Side-chain edits in a minibinder against CheD

The target was the probable chemoreceptor glutamine deamidase CheD from Haloarculaceae.

Target sequence: MAALPAESDTSERIKVSIADYAVAEAGTISTSGLGSCLGLAIYDPEAGVSALVHPMLPRRDGNDDRPPERFVDSGIDVVVDALLEHGASKASLRAKIAGGAAVVDFGSDDGDSIGDRNIEVAREELSDRGIELVGEEVGGDCGRTVKVDAATGDVNVSRTDGEETTL

Starting minibinder sequence: SRAEREREIERRLRELIARFGKDPDRIAQNSYRILRDLPGPESQRAMLRILKRFFERDEAELIRSEAQAAVQELRAQ

Modelled complex:
């Protein structure tokens, strides 16, 4: 008896863990369990190549040698470099982001969440690099799963409250 | 009981830290089962309190948030 999912029409599925990334020209690149972290997709629709990174913290400031994909700012650089190595053109790159949920801080009233900082830094750093941010599904209080169609750069965002959005 | 729940959460977090070190990325990847098995806001508060003993505030917050999001995704399936 076949128990295959109805959506199983891709030959390749790549899961990206927290503080990791992947680049592909075909199949689906996904990351799940997005809370206050971001799923950040960058793609070249002309070259047909996409990348996804799941950074944890906004900026790699005053840091030691920790891996660049752990941070939004340096994670963008890692992904851009990898895309260029796969034939992308810098001028054609576009980006989409998801995640950055507000974290309820039990016993704190700082007001400024790490999820909000991740979103703000992603917007700033993409803009500084001339990469157009063409879609967002950020904030709120739900967990999210991101799936990127590597060939097209289409991004499906599924929220744990049942909402789905295509970016 | 609340005290028993809190002791169990601490035990599991210490096991993860003993296994992976104080590596927030690996702890985040592996701690969702704690909240799956011991759900609720009291468990999240306890987890955050305990994590703050090992990690900087932002890292502890992210670990808890990622663990809860992973549990929410499993429930949605």
């Amino acid at each position: 008896m076949a128990a295959l999912p109805a959506e199983s029409d891709t030959s390749e599925r790549i899961k990206v863990s927290i503080a990791d990334y992947a680049v592909a020209e075909a199949g689906t690149i996904s990351t799940s369990g997005l809370g206050s972290c971001l799923g950040l997709a960058i793609y070249d629709p002309e070259a047909g190549v996409s990348a996804l990174v799941h950074p944890m913290l906004p900026r790699r400031d005053g840091n030691d040698d920790r891996p660049p994909e752990r941070f939004v700012d340096s994670g963008i650089d890692v992904v851009v470099d990898a895309l260029l190595e796969h034939g992308a053109s810098k001028a054609s790159l576009r980006a989409k982001i998801a995640g950055g949920a507000a974290v309820v801080d039990f016993g704190s009233d700082d007001g400024d969440s790490i999820g909000d900082r991740n979103i703000e830094v992603a917007r700033e750093e993409l803009s500084d690099r001339g990469i157009e941010l063409v879609g967002e599904e950020v904030g709120g209080d739900c967990g999210r799963t991101v799936k990127v169609d590597a060939a097209t750069g289409d991004v499906n965002v599924s929220r744990t409250d049942g909402e789905e959005t295509t970016l | 009981s609340r005290a028993e729940r809190e002791r169990e959460i601490e035990r599991r977090l210490r096991e993860l830290i003993a296994r992976f070190g104080k590596d927030p990325d690996r702890i985040a990847q592996n701690s969702y089962r704690i909240l799956r098995d011991l759900p609720g806001p009291e468990s999240q508060r306890a987890m955050l309190r305990i994590l703050k003993r090992f990690f900087e505030r932002d890292e502890a917050e992210l670990i808890r948030s990622e663990a809860q999001a992973a549990v929410q995704e499993l429930r949605a399936q």

Every structure and every effect on binding described here came from a computational prediction of the interface, not from a measurement.

The first edit, Ala69Gly in the binder's fourth helix, was predicted to be deleterious. The alanine had rested against target Gly33, and with glycine the binder could not be placed reliably. Losing a methyl group probably cost both that contact and some helix stability. The starting design remained the template, the design on which edits were made.

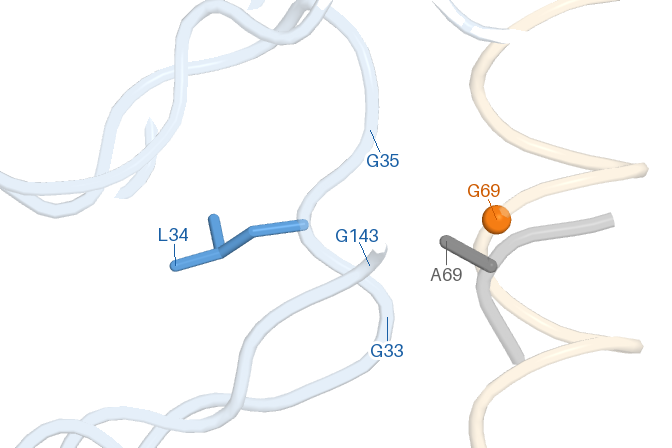
Binder Ala69Gly near target Gly33 and Gly35, with the old side chain gray, the new one orange and target residues blue. The close-ups each come from a single predicted structure, whose polar contacts are dashed; some don't hold up in repeat predictions, and the text doesn't count them.

A variant combining Leu62Val, Ala69Asp and Gln72Ile, all in helix 4, ranked far worse than the template. Binder Leu62 had nestled among target Ser36, Met56, Leu57 and Ile114, while binder Gln72 had hydrogen-bonded to target Thr160 and the Gly143 backbone. No dependable complex emerged. A charge beside target Gly33 may have been costly, but the three effects could not be separated.

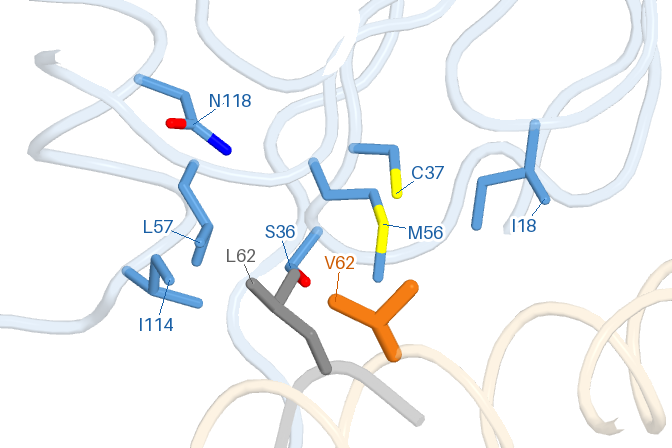
Binder Leu62Val among target Ser36, Met56, Leu57 and Ile114.

Glu66Asp, in the same helix, was expected to hurt binding. The glutamate had lain against target Ile18 and Cys37, hydrogen-bonding to His54 and the backbone of Gly35 and Cys37. With aspartate, the binder's position became uncertain. The charge was unchanged, so the shorter side chain plausibly fell short of those partners.

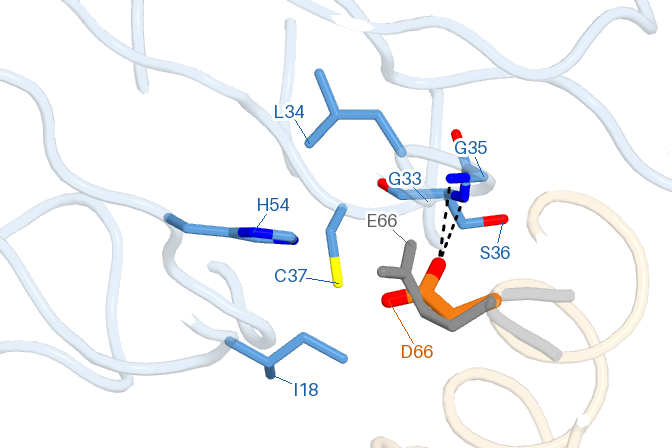
Binder Glu66Asp beside target Gly35, Cys37 and His54.

Glu66Gln was predicted to bind worse, and it too left the complex ill-defined. Glutamine kept the reach but replaced the carboxylate with a neutral amide. Together, the two variants suggested that the target's loop around Gly35 preferred both the length and the charge of glutamate.

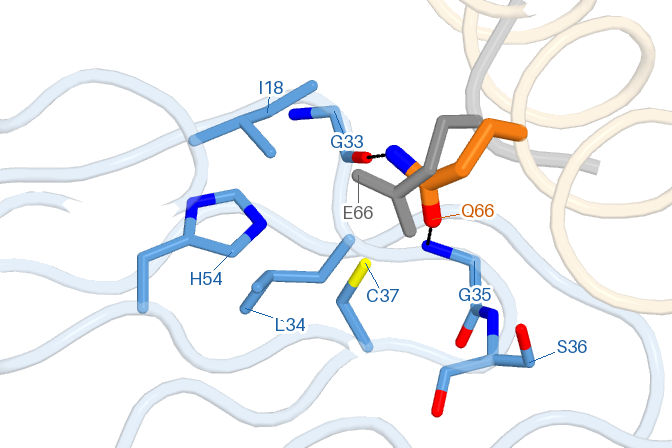
Binder Glu66Gln with target Ile18, Gly35, Cys37 and His54.

In helix 2, Asp25Glu was computed to be favorable. The aspartate had touched target Ala19 and formed a salt bridge with Arg70. Glutamate kept both interactions and also leaned against target Met56 and Arg70, probably thanks to its extra methylene. Elsewhere, binder Glu66 traded its hydrogen bond to target His54 for one to the Ser36 backbone, and binder Leu62 drew away from target Leu57 and Ile114. This variant became the template.

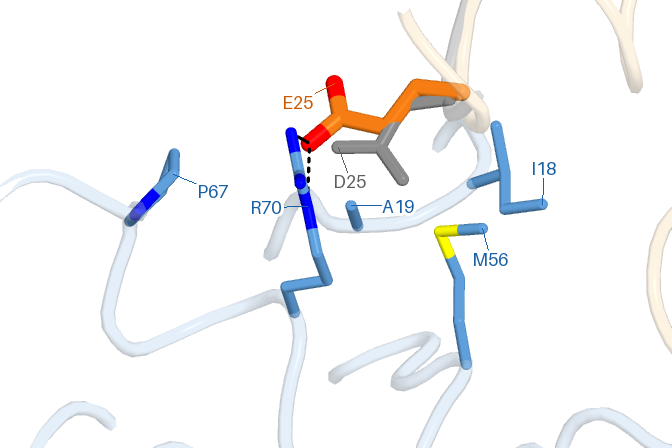
Binder Asp25Glu near target Ala19, Met56 and Arg70.

Leu62Val, now on its own, ranked far better and was carried forward. In the template, the leucine had contacted target Cys37 and Met56, whereas valine met Met56 and Ile114. Binder Glu66 recovered its hydrogen bond to target His54, and binder Ala69 settled back against target Gly33. The smaller hydrophobic side chain seemed to let helix 4 seat more comfortably. An edit from a poorly ranked combination could thus be favorable alone, though the template had also changed in between.

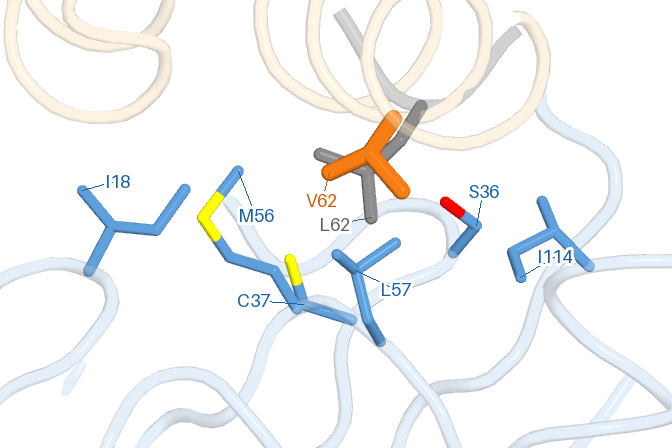
Binder Leu62Val with target Cys37, Met56 and Ile114.

Ala28Val and Gln29Asn in helix 2, together with Glu73Gln in helix 4, were predicted to be deleterious. Valine made fuller contact with target Ile18 than alanine had, while the shorter asparagine nearly let go of it. Binder Gln73 kept the glutamate's contacts with target Thr145 and Thr160 but lost its hydrogen bond to the Gly33 backbone. Either loss might have outweighed the gain, and the template was retained.

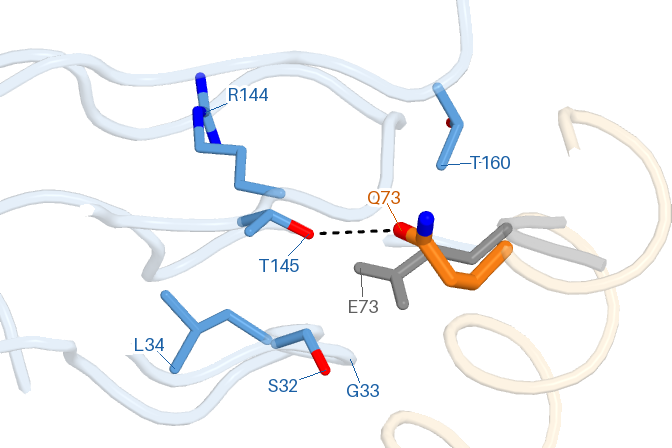
Binder Glu73Gln near target Gly33, Thr145 and Thr160.

Pro41Ile, in helix 3, was predicted to be neutral. Proline had touched target Phe106, and isoleucine reached Val104 as well. Binder Gln44 and Leu48 gained contacts on the same target loop, but binder Arg64 lost its hydrogen bond to the backbone of target Val103. The changes may have offset one another, and the edit was not kept.

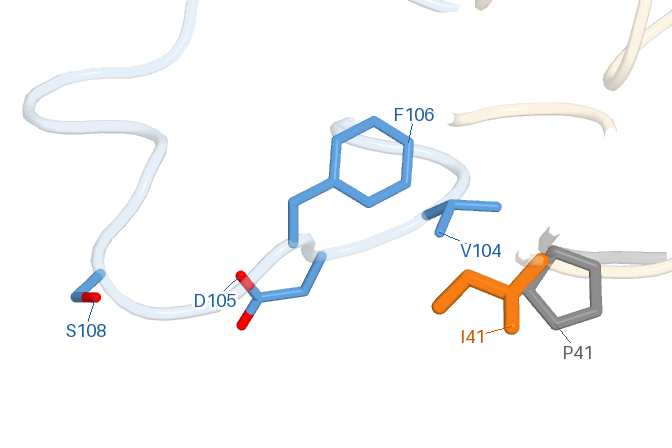
Binder Pro41Ile beside target Val104 and Phe106.

The helix 4 combination of Glu59Asn, Arg64Lys and Glu66Met was computed to be unfavorable. Asparagine gave up the salt bridge to target Arg66, and lysine touched target Val103 without the arginine's backbone hydrogen bond. Methionine still reached target Ile18 but made none of the glutamate's hydrogen bonds to Gly35, Cys37 and His54. Each edit removed a polar interaction, so none could be singled out.

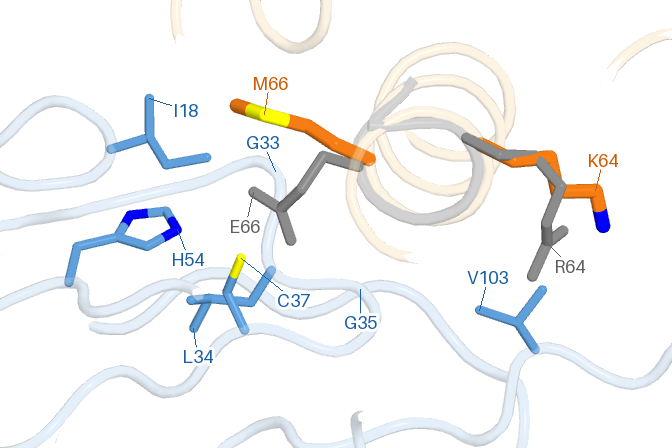
Binder Glu66Met and Arg64Lys with target Ile18, Cys37, His54 and Val103.

A variant carrying Pro24Glu, Ala69Leu and Gln72Tyr was predicted to bind better. In helix 2, proline had simply rested on target Arg70, whereas glutamate formed salt bridges with Arg66 and Arg70 and touched Leu57. In helix 4, leucine extended the alanine's contact with target Gly33 to Gly35 and Val103. Tyrosine left the glutamine's partners, target Gly143 and Thr160, to lie against Val103 and hydrogen-bond to Asp105.

Some contacts were lost, including the bond from binder Arg64 to the target Val103 backbone, and binder Arg57 came close to the like-charged target Arg117. Better charge pairing and broader nonpolar contact probably outweighed these costs, although the credit belonged to the set. All three edits entered the template.

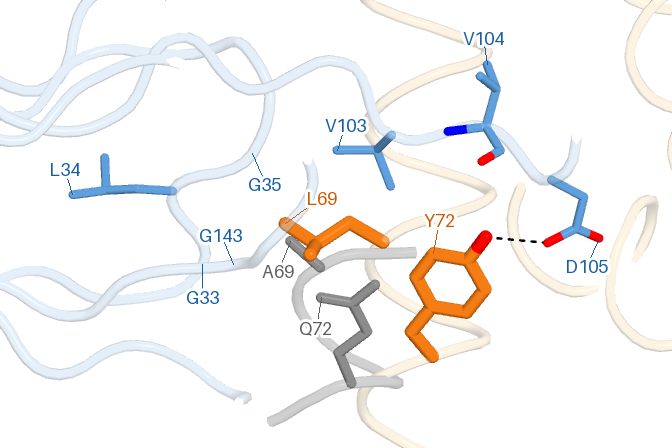
Binder Ala69Leu and Gln72Tyr near target Gly33, Gly35, Val103 and Asp105.

Glu61Gln, in helix 4, ranked worse than this new template. Both side chains touched target Ile114 and hydrogen-bonded to its backbone, but only glutamate formed a salt bridge with target Arg117. Since the shape hardly changed, the missing charge was the likeliest cause, though contacts also slipped elsewhere, including that of binder Arg45 with target Phe106.

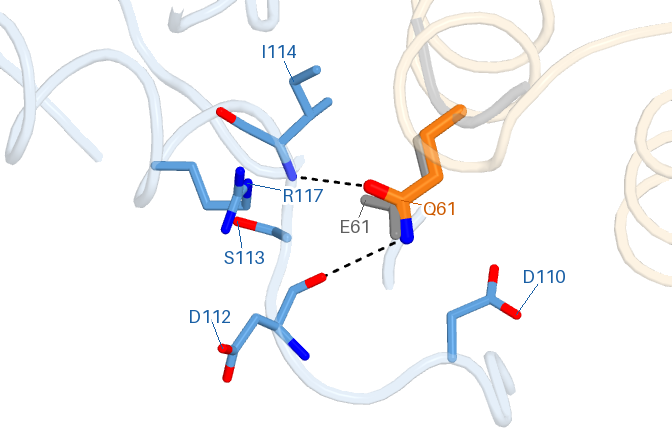
Binder Glu61Gln beside target Ile114 and Arg117.

Together, Gln29Asn, Glu59Pro and Arg64Leu were expected to hurt binding severely. Binder Gln29 had contacted target Ile18, binder Glu59 had touched target Leu57 and paired with Arg66, and binder Arg64 had only grazed the target. The variant gave no trustworthy arrangement to compare. Proline could have both removed a salt bridge and disturbed helix 4, but it was not tested alone.

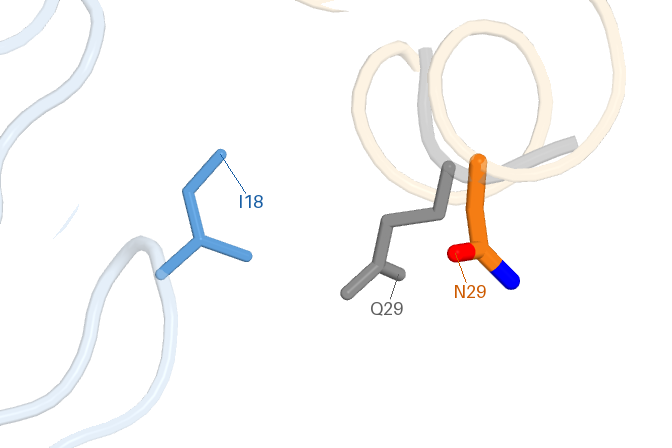
Binder Gln29Asn beside target Ile18, with the variant superimposed on the template's pose.

Arg45Lys, in helix 3, ranked about the same as the template and was not adopted. Lysine lay against target Phe106 just as arginine had. Either long, positively charged side chain appeared able to cover the aromatic ring.

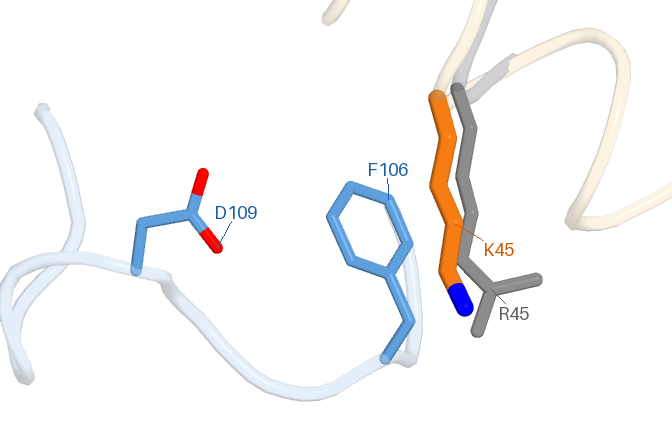
Binder Arg45Lys near target Phe106 and Asp109.

Glu24Ala was computed to be highly unfavorable. It removed the helix 2 side chain that had bridged target Arg66 and Arg70 and touched Leu57, and the binder no longer had a well-defined place on the target. This single edit suggested that the template relied heavily on that glutamate, though it did not reveal what binder Leu69 and Tyr72 had contributed.

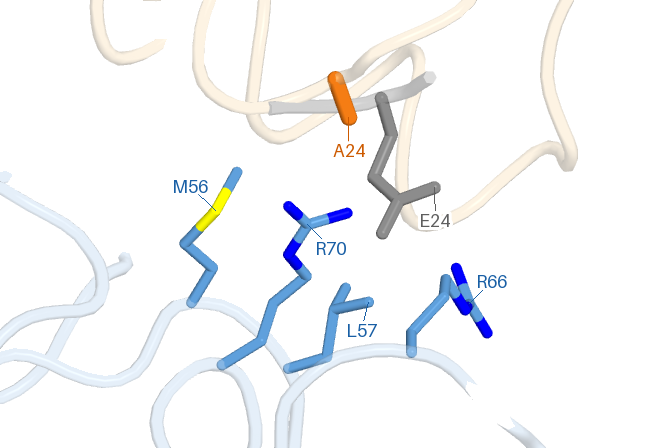
Binder Glu24Ala with target Leu57, Arg66 and Arg70.

With Asp58Glu in helix 4, the design was predicted to bind far worse. Yet both acids touched target Pro58 and Ile114 and formed a salt bridge with Arg117. Elsewhere, binder Glu25 lost its close fit against target Arg70, and binder Glu66 gained contact with target Cys37. These modest differences did not explain so large a drop.

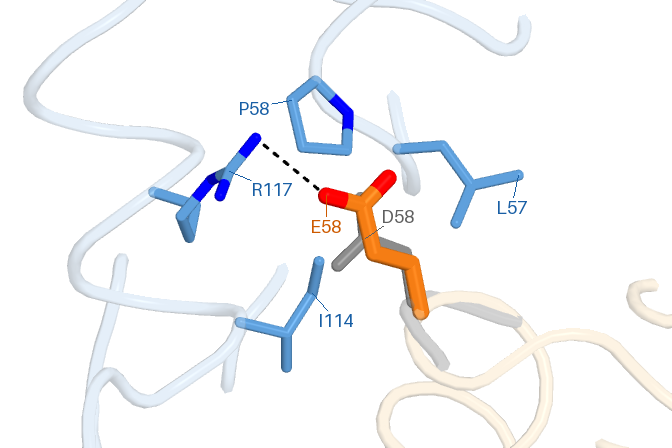
Binder Asp58Glu among target Pro58, Ile114 and Arg117.

Arg57Pro, also in helix 4, was predicted to be strongly deleterious. The arginine had lain against target Arg117 despite their like charges, while proline made no lasting target contact. The binder shifted, so that its Asp23 lost a salt bridge with target Arg70 and its Glu24 slid from target Leu57 and Arg66 toward Met56. Proline's constrained backbone may have altered how the helix sat, outweighing any relief from repulsion.

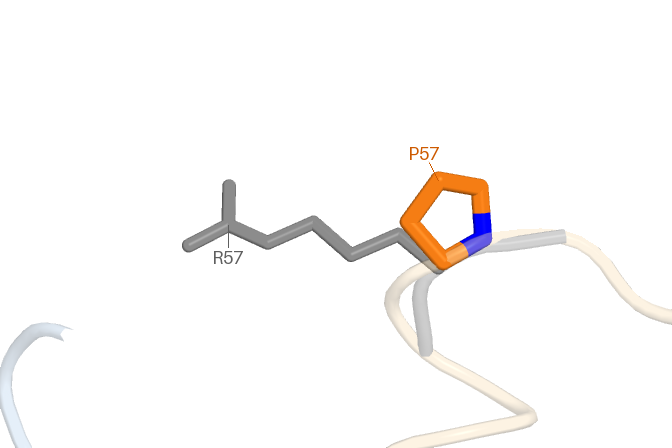
Binder Arg57Pro, with the template binder superimposed on the variant's pose.

The best design overall was therefore the template carrying Pro24Glu, Asp25Glu, Leu62Val, Ala69Leu and Gln72Tyr. It ranked far better than the start, and its interface was predicted with confidence.

Final minibinder sequence: SRAEREREIERRLRELIARFGKDEERIAQNSYRILRDLPGPESQRAMLRILKRFFERDEAEVIRSEAQLAVYELRAQ

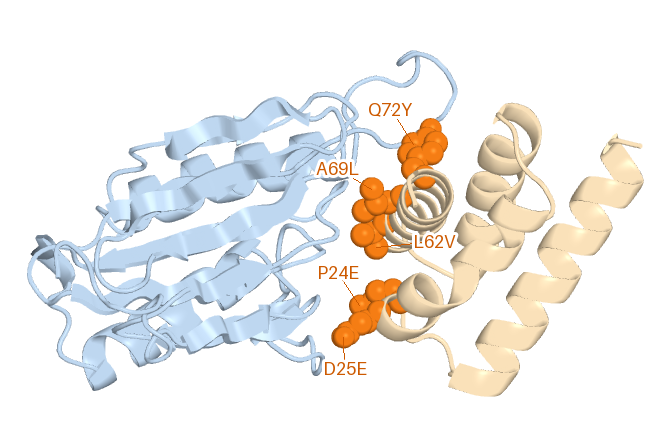
The whole final complex, with the target pale blue, the binder pale orange and the side chains that differ from the start as orange spheres.

Taken together, the predictions favored a binder that met this target's arginines with acidic side chains. Binder Glu24 and Glu25, joined by Asp23 and Glu59, faced the patch formed by target Arg66 and Arg70, while binder Asp58 and Glu61 paired with target Arg117. Length mattered as well as charge, with glutamate preferred at binder position 25 and aspartate at 58. Glutamate was also preferred at binder position 66, although its hydrogen bonds in earlier templates were absent from the final model, where it contacted only target Ile18.

Along helix 4, the predictions favored a compact valine at position 62 against target Met56. They also supported leucine at 69 and tyrosine at 72 beside target Val103, though only as a set with binder Glu24. Helix 3 was more tolerant, accepting isoleucine at 41 or lysine at 45 against target Phe106 without a predicted gain. The changes to avoid in the binder were removing the charge at 24, 61 or 66, shortening the acid at 66 or lengthening it at 58, and placing glycine at 69 or proline at 57. With less certainty, since they appeared only in combinations, the predictions also argued against asparagine at 29, asparagine or proline at 59, and aspartate at 69.